# A nanobody on the helices of a ferritin family protein

The surface this nanobody covers belongs to a ferritin family protein from Bacillota. It is built from helices and mixes charged, aromatic and aliphatic side chains. Every structure and every effect on binding here is computed rather than measured.

Target: MKSLEYAIQMERDGEKYYLEQAELYKGTHLAQVFRMLARDEQEHARILERHKGKLEYSLEEGQAYPAFQSVFQNLAAFEVEIKSIPEHLDVYEQALKMEEASIKLYQEMLAEAENEGARRLFTFLVEQERQHQEVFAQVVEHLRKAEQWVESAEFGRREEY

Starting nanobody: QVQLQESGGGLVQSGGSLRLSCAASRNVILILEVGWYRQAPGNQRELVASISILGVTKYVDSVKGRFTISRDIAENTVYLQMNSLNPEDTAVYYCKGELIGNWRITDYWGKGTQVTVSS

Here is the predicted structure of the unmutated complex.
């Protein structure tokens, strides 16, 4: 019960955070990805609240990862956008860390689940947060490969990234 | 803004017991993992015990069987029960928490509480 309240608050904080990022970078494809992440977090909070209240809910796939995939196919324009964020690698690495923390939380809640409804919910949330993790993992990986490639081409040897 | 507050330290005779507490200053902040660390004069801080949000505990070998870490989710407080204390347990004890707030994980340290075990 207390863990559900913490999960709900974490999802609402995530929604607020991603909406703030979307506003900071409005007018970009990246801003749209942040809005879809925020919508997914809002939906997670909603189904968790309904689960806590023993109300019915449906488990619907999130929209952030498909939105990211659509934008990521235009790699050159997307790379310009993701590099425009101040301290760009740190920002994406922090988001990645938070999505990993949500996966850990839901995996622990899944391990403690006492009925099939709870097991289905937390299995679903683990998978949804893995999709969010994948967004930021791909962004971080892409940025690191690009920096490593540039350094190698300039000096003819590998630099640590 | 957020502070971890230790309490329960003091002077105790060898063989005695103390119970340390670590509480976050705000009730709604989620604590993912809390660790108790200790530092004797001239030494580095060392992990003593830790507990995860779901109650998984770890202990350094020198305190196994004597110390017990636990938490009270309702009070958002973590405890370290220290039994069979000996002078080598004398140190400043710190709690370190991984706290979630505003979609960030931040490590916070308490200010420490002195534990002194007399021979």
């Amino acid at each position: 019960m207390k863990s559900l309240e913490y999960a709900i608050q974490m999802e609402r904080d995530g929604e607020k955070y991603y909406l703030e990022q979307a506003e900071l970078y409005k007018g970009t494809h990246l801003a749209q990805v942040f809005r879809m992440l925020a919508r997914d977090e809002q939906e997670h909070a909603r189904i968790l609240e309904r689960h806590k209240g023993k109300l019915e809910y449906s488990l619907e796939e999130g929209q952030a990862y498909p939105a990211f995939q659509s934008v990521f196919q235009n790699l050159a324009a997307f790379e310009v956008e993701i590099k425009s964020i101040p301290e760009h690698l740190d920002v994406y690495e922090q988001a990645l860390k938070m999505e990993e923390a949500s996966i850990k939380l839901y995996q622990e809640m899944l391990a403690e689940a006492e009925n099939e409804g709870a097991r289905r919910l937390f299995t679903f949330l683990v998978e949804q947060e893995r999709q969010h993790q994948e967004v930021f993992a791909q962004v971080v990986e892409h940025l690191r490969k690009a920096e490593q490639w540039v350094e190698s081409a300039e000096f003819g040897r590998r630099e640590e990234y | 803004q957020v502070q971890l507050q230790e309490s329960g330290g003091g002077l105790v005779q060898s063989g005695g017991s103390l119970r340390l507490s670590c509480a976050a200053s705000r009730n709604v902040i989620l604590i993912l993992e809390v660790g108790w660390y200790r530092q004797a004069p001239g030494n580095q801080r060392e992990l003593v015990a830790s507990i995860s949000i779901l109650g998984v505990t770890k202990y350094v070998d020198s305190v196994k069987g004597r110390f017990t870490i636990s938490r009270d989710i309702a009070e958002n407080t973590v405890y370290l029960q220290m039994n069979s204390l000996n002078p080598e347990d004398t140190a400043v004890y710190y709690c370190k928490g991984e706290l979630i707030g505003n979609w960030r994980i931040t490590d916070y340290w308490g200010k420490g509480t002195q534990v002194t075990v007399s021979s």

Numbering runs sequentially along each chain, not by an antibody scheme. Substitutions always belong to the binder, and each mutant is compared with the template, the best design so far. The starting template has no reliably predicted pose.

## The CDR loops

How does Val28Pro + Leu54Thr, in CDR1 and CDR2, alter the predicted interaction?

Result: It is essentially unaltered, and the template stays. Proline stiffens a backbone and threonine adds polarity, but the pose remains uncertain.

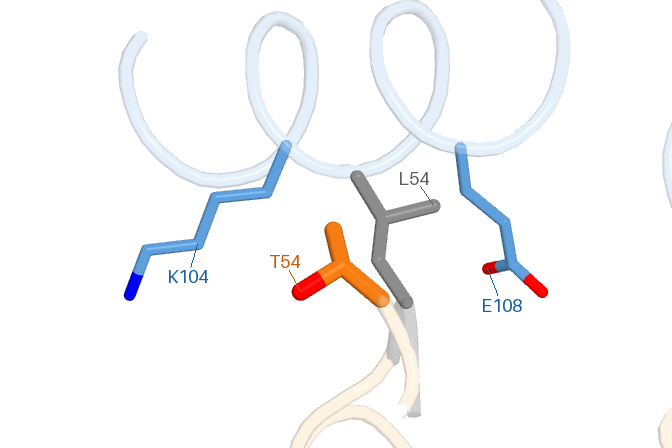
Leu54Thr near target Lys104 and Glu108, with the old binder laid onto the new pose; in close-ups, old side chains are gray, new ones orange and target residues blue. Dashes in these pictures mark polar contacts in a single prediction; the discussion ignores those that don't recur across predictions.

Is Asn27Met + Ile29Leu + Gly101Asn, in CDR1 and CDR3, a predicted gain of affinity?

Result: No, predicted affinity is about unchanged. Neither version settles on the target, so there are no dependable contacts to compare.

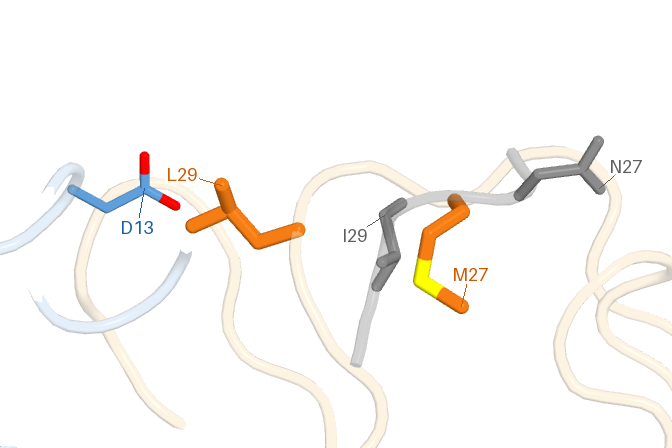
Ile29Leu and Asn27Met with target Asp13.

Is complex formation favored by Leu30Ser + Ile53Val + Trp103Phe + Arg104Lys, spanning all three loops?

Result: It is predicted to be disfavored. Every side chain shrinks, but without a trustworthy pose the cause stays open.

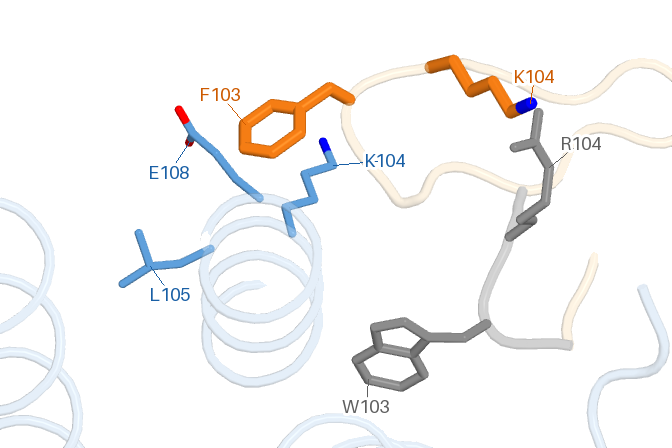
Trp103Phe and Arg104Lys with target Lys104, Leu105 and Glu108, the old binder laid onto the new pose.

Does Asn27Met + Ile53Tyr + Trp103Leu improve on the template?

Result: No, it is a predicted step backward. CDR2 gains an aromatic ring and CDR3 loses one, with the placement still unresolved.

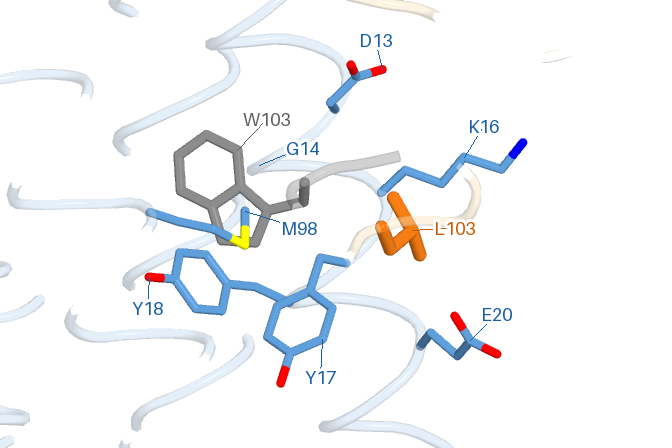
Trp103Leu with target Asp13, Tyr17, Tyr18 and Met98.

Does Leu30Val + Ser52Val + Gly101Arg hurt binding?

Result: Yes, predicted binding suffers. CDR3 trades a flexible glycine for a long cation, but no reliable contacts show which change matters.

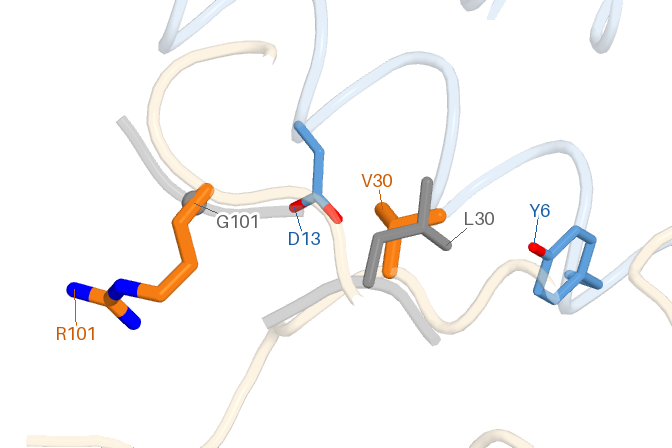
Leu30Val and Gly101Arg with target Tyr6 and Asp13, the old binder laid onto the new pose.

What does Asn27Ser + Val28Ala do to the interaction?

Result: The computed interaction stays much the same. Trimming these CDR1 side chains leaves the pose undecided.

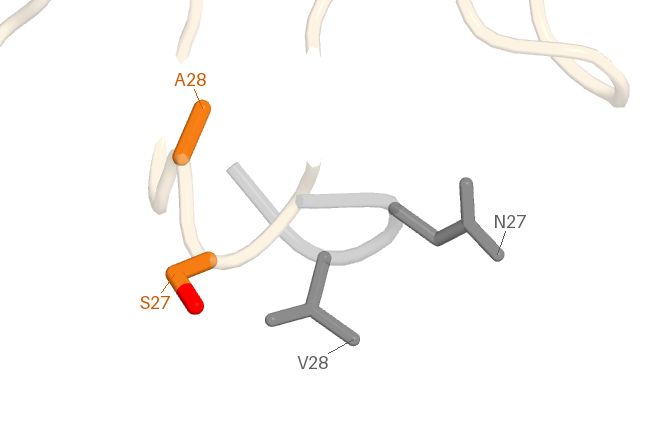
Asn27Ser and Val28Ala, with no target residue close enough to draw.

Does Ile100Leu + Arg104Gly, both in CDR3, raise affinity?

Result: No, it lowers predicted affinity. The loop gives up a positive charge, though the uncertain pose offers no explanation.

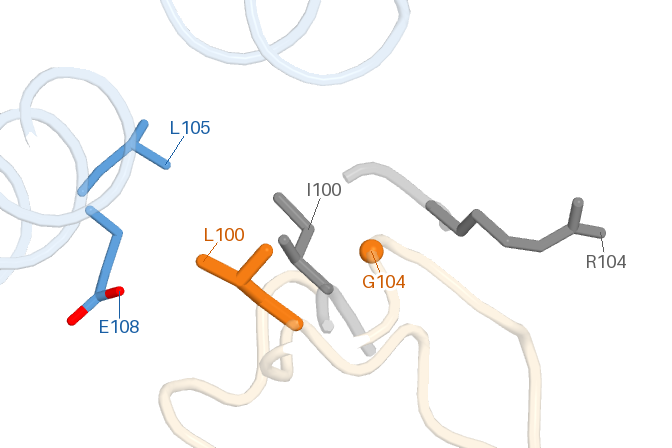
Ile100Leu and Arg104Gly with target Leu105 and Glu108, the old binder laid onto the new pose.

Does Val56Lys + Ile100Thr favor or disfavor the complex?

Result: The complex is predicted to be favored, and this mutant becomes the template. A credible pose appears, with Thr100 of CDR3 resting against target Met98, while Lys56 of CDR2 finds no steady partner. Threonine keeps isoleucine's branching in a smaller, more polar form, which may suit this spot, but neither substitution is tested alone.

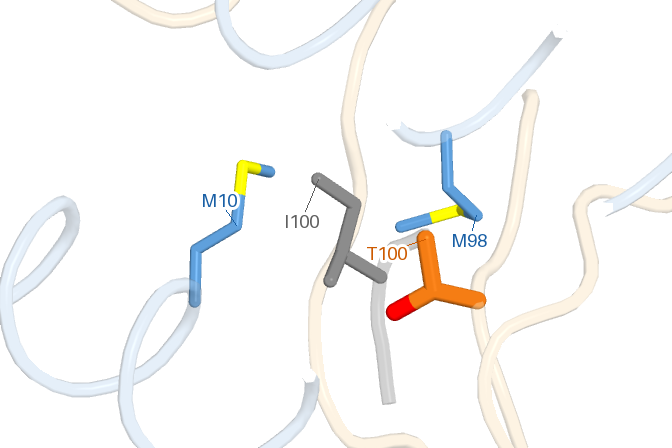
Ile100Thr with target Met10 and Met98.

## Around target Tyr6, Tyr18 and Glu108

Is Ser52His + Asn102Tyr + Trp103Phe an advance on this template?

Result: No, it is a large predicted step backward, and the pose becomes unreliable. In the template, Ser52 hydrogen-bonds to target Glu108, and Asn102 grazes target Tyr17. Trp103 lies against target Met10, Asp13, Gly14, Tyr17, Tyr18 and Met98, and hydrogen-bonds to that Tyr18. Phenylalanine is smaller and lacks the ring NH, a plausible cost, although the other substitutions may contribute.

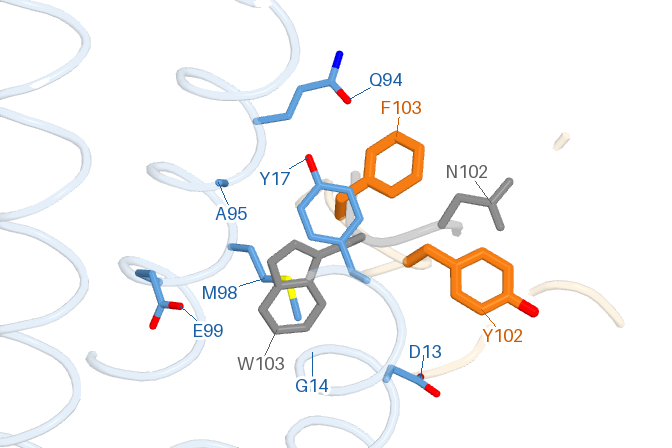
Trp103Phe and Asn102Tyr with target Asp13, Gly14, Tyr17 and Met98.

Would Leu32Phe + Ser52Thr + Leu54Tyr + Arg104Met harm binding?

Result: Yes, predicted binding suffers badly, and no dependable pose survives. In the template, Leu32 meets target Tyr6, Ser52 bonds to target Glu108, and Leu54 covers target Ser3, Leu105, Glu108 and Met109. Larger side chains may crowd these sites. Neutral methionine also cannot replace the salt bridge to target Asp90 made by Arg104, which leans on target Gln94 too.

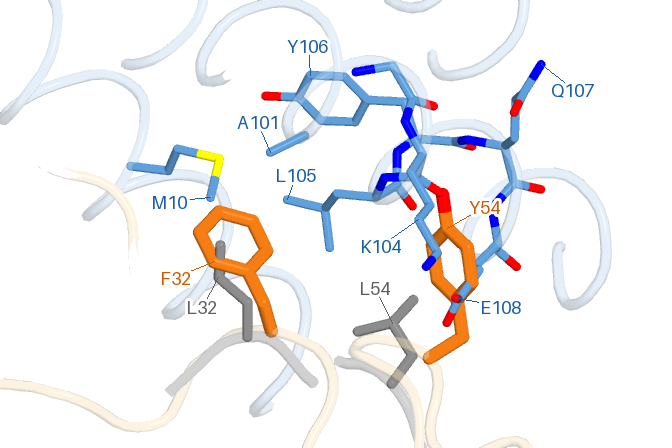
Leu54Tyr and Leu32Phe with target Met10, Lys104, Leu105 and Glu108, the mutant laid onto the template's pose.

How does Leu30Arg + Leu32Gly + Leu54Ile change the interaction?

Result: The predicted interaction is greatly enhanced, and all three are carried forward. Leu30 in the old template touches target Tyr6 and Met10; Arg30 lies along target Tyr6 and Gln9 and forms a salt bridge with target Asp13. Gly32 only brushes target Tyr6, Ile54 keeps just target Glu108, and Ser52 loses its hydrogen bond, while framework Ile73 reaches target Lys2. The new charge pair may outweigh the lost packing, but the credit is shared.

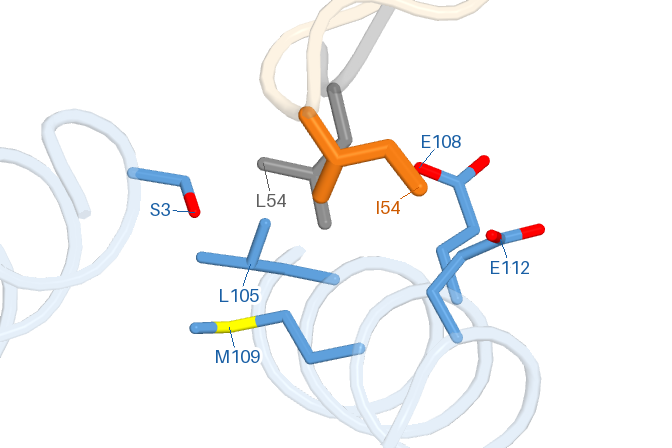
Leu54Ile with target Ser3, Leu105, Glu108, Met109 and Glu112.

## Around target Asp13, Lys104 and Glu112

Is Glu33Trp + Asn102Leu a gain-of-affinity mutant?

Result: No, predicted affinity falls. Glu33 of CDR1 pairs with target Lys104, whereas Trp33 makes no lasting contact. Leu102 stays peripheral, skimming target Asp13 and Tyr17. Ile54 gains target Glu112 and Thr100 a hydrogen bond to target Tyr6, apparently too little to offset the lost salt bridge.

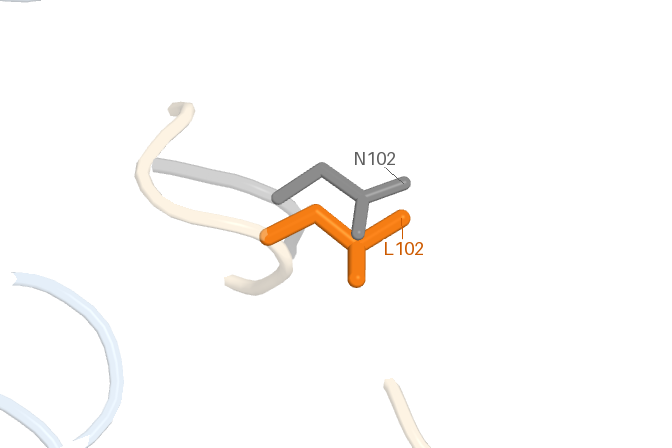
Asn102Leu, with no target residue close enough to draw.

Is the complex helped by Ile53Arg + Ile54Leu + Asn102Gly?

Result: It is strongly disfavored in the prediction, and the pose turns uncertain. The template's Ile53 sits against target Tyr6 and Leu105, a hydrophobic patch that probably suits arginine poorly. Ile54's contact with target Glu108 and Asn102's light one with target Tyr17 are disturbed too, so arginine cannot be singled out.

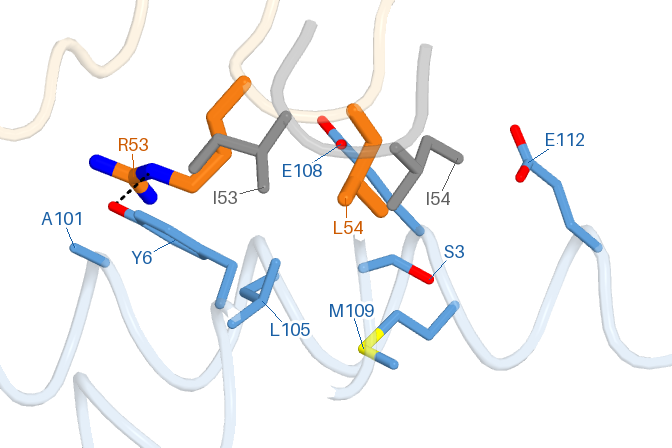
Ile54Leu and Ile53Arg with target Ser3, Tyr6, Leu105 and Glu108.

Does Arg30Gln + Ile31Val + Arg104Val outdo the template?

Result: No, it is predicted to be far worse. Gln30 keeps target Tyr6 but loses Gln9 and the bridge to Asp13. Val104 loses the bridge to target Asp90 and only skims target Gln94 and Met98. Val31, like Ile31, hardly meets target Tyr6. Thr100 gains a hydrogen bond to that tyrosine, but packing against target Lys97, Met98 and Leu105 loosens. Removing both arginines is the likeliest cause.

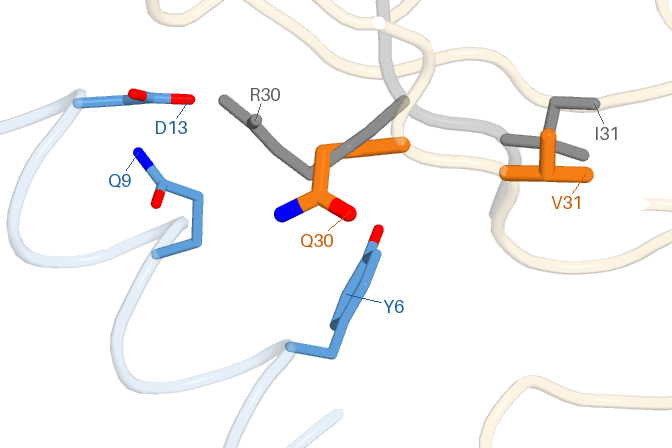
Arg30Gln and Ile31Val with target Tyr6, Gln9 and Asp13.

Does Ile54Leu + Lys56Ser + Asn102Gly + Thr106Asp cost anything in binding?

Result: Yes, predicted binding weakens. Lys56 pairs with target Glu112 in this template, while Ser56 merely grazes target Glu108. Leu54 spreads onto target Ser3, Met109 and Glu112, and Ser52 regains its hydrogen bond, but Ile73 leaves target Lys2 and Thr100 leaves target Met98. Gly102 and Asp106 make only glancing contacts. Broader packing at position 54 apparently does not repay these losses.

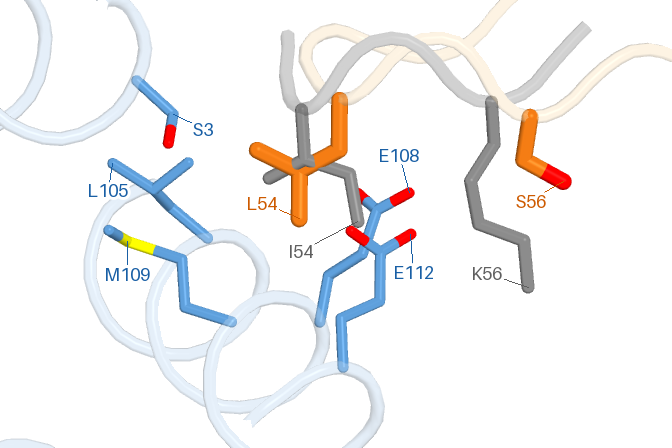
Ile54Leu and Lys56Ser with target Ser3, Glu108, Met109 and Glu112.

What happens to the interaction with Glu33Asp + Val34Ala + Ile53Val + Thr106Gly?

Result: It is predicted to strengthen, making this the template. Asp33 keeps the bridge to target Lys104, despite sitting near the like charge of target Glu108. Val53 still meets target Tyr6 and Leu105, and positions 34 and 106 have no steady contact before or after. Trp103 adds target Ala95, while Arg30 leaves target Tyr6. Smaller side chains may let the loops settle, but the contacts do not clearly explain the gain.

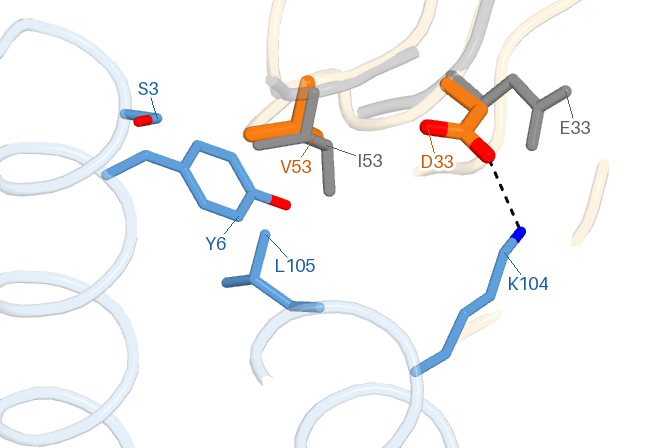
Ile53Val and Glu33Asp with target Ser3, Tyr6, Lys104 and Leu105.

Does Ile31Met + Asp33Phe + Asn102Tyr increase affinity?

Result: No, predicted affinity drops. Phe33 only brushes target Lys104, so, as with tryptophan, the lost salt bridge is a likely reason. Met31 and Tyr102 stay marginal, at target Tyr6 and Glu20 respectively. Arg30 trades target Gln9 for Tyr6 and Met10, while Ile73 and Thr100 lose target Lys2 and Met98.

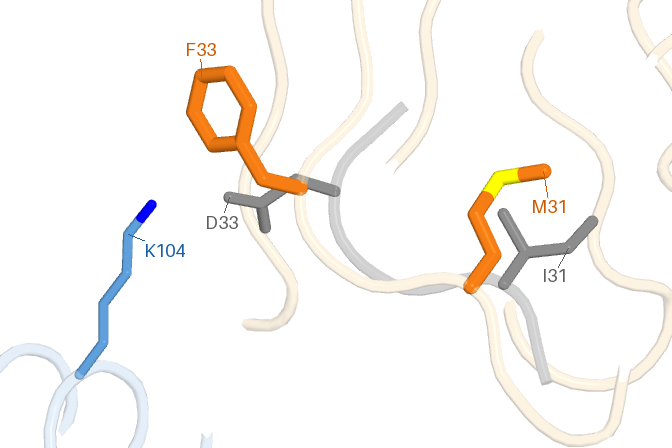
Asp33Phe and Ile31Met with target Lys104.

## The whole interface

The best design carries Leu30Arg + Leu32Gly + Glu33Asp + Val34Ala + Ile53Val + Leu54Ile + Val56Lys + Ile100Thr + Thr106Gly. It is predicted to bind far better than the start, with a confidently modelled interface.

Final nanobody: QVQLQESGGGLVQSGGSLRLSCAASRNVIRIGDAGWYRQAPGNQRELVASISVIGKTKYVDSVKGRFTISRDIAENTVYLQMNSLNPEDTAVYYCKGELTGNWRIGDYWGKGTQVTVSS

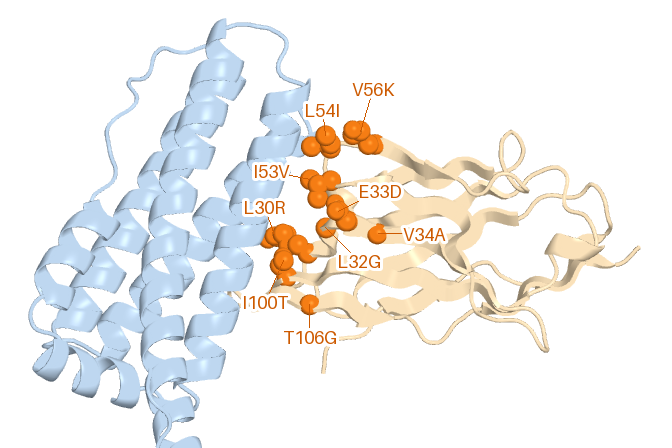
The final complex, target pale blue and binder pale orange, with side chains that differ from the start as orange spheres.

What does this target want? The predictions favor a broad aromatic anchor, Trp103, among target Met10, Tyr17, Tyr18 and Met98. Around it they favor matched charges: Arg30 for target Asp13, Arg104 for target Asp90, and an acid at binder position 33 for target Lys104. Modest, branched side chains supply the packing: Val53 at target Tyr6 and Leu105, Ile54 at target Glu108, Thr100 at target Met98, Ile105 at target Lys97 and Met98, and framework Ile73 at target Lys2 and Tyr6. Ile105 also makes a backbone hydrogen bond to target Gln94.

Because substitutions come in groups, these preferences are inferences. The predictions argue against shrinking Trp103, neutralizing either arginine, replacing the acid at 33 with an aromatic ring, or putting very large side chains at binder positions 53 and 54.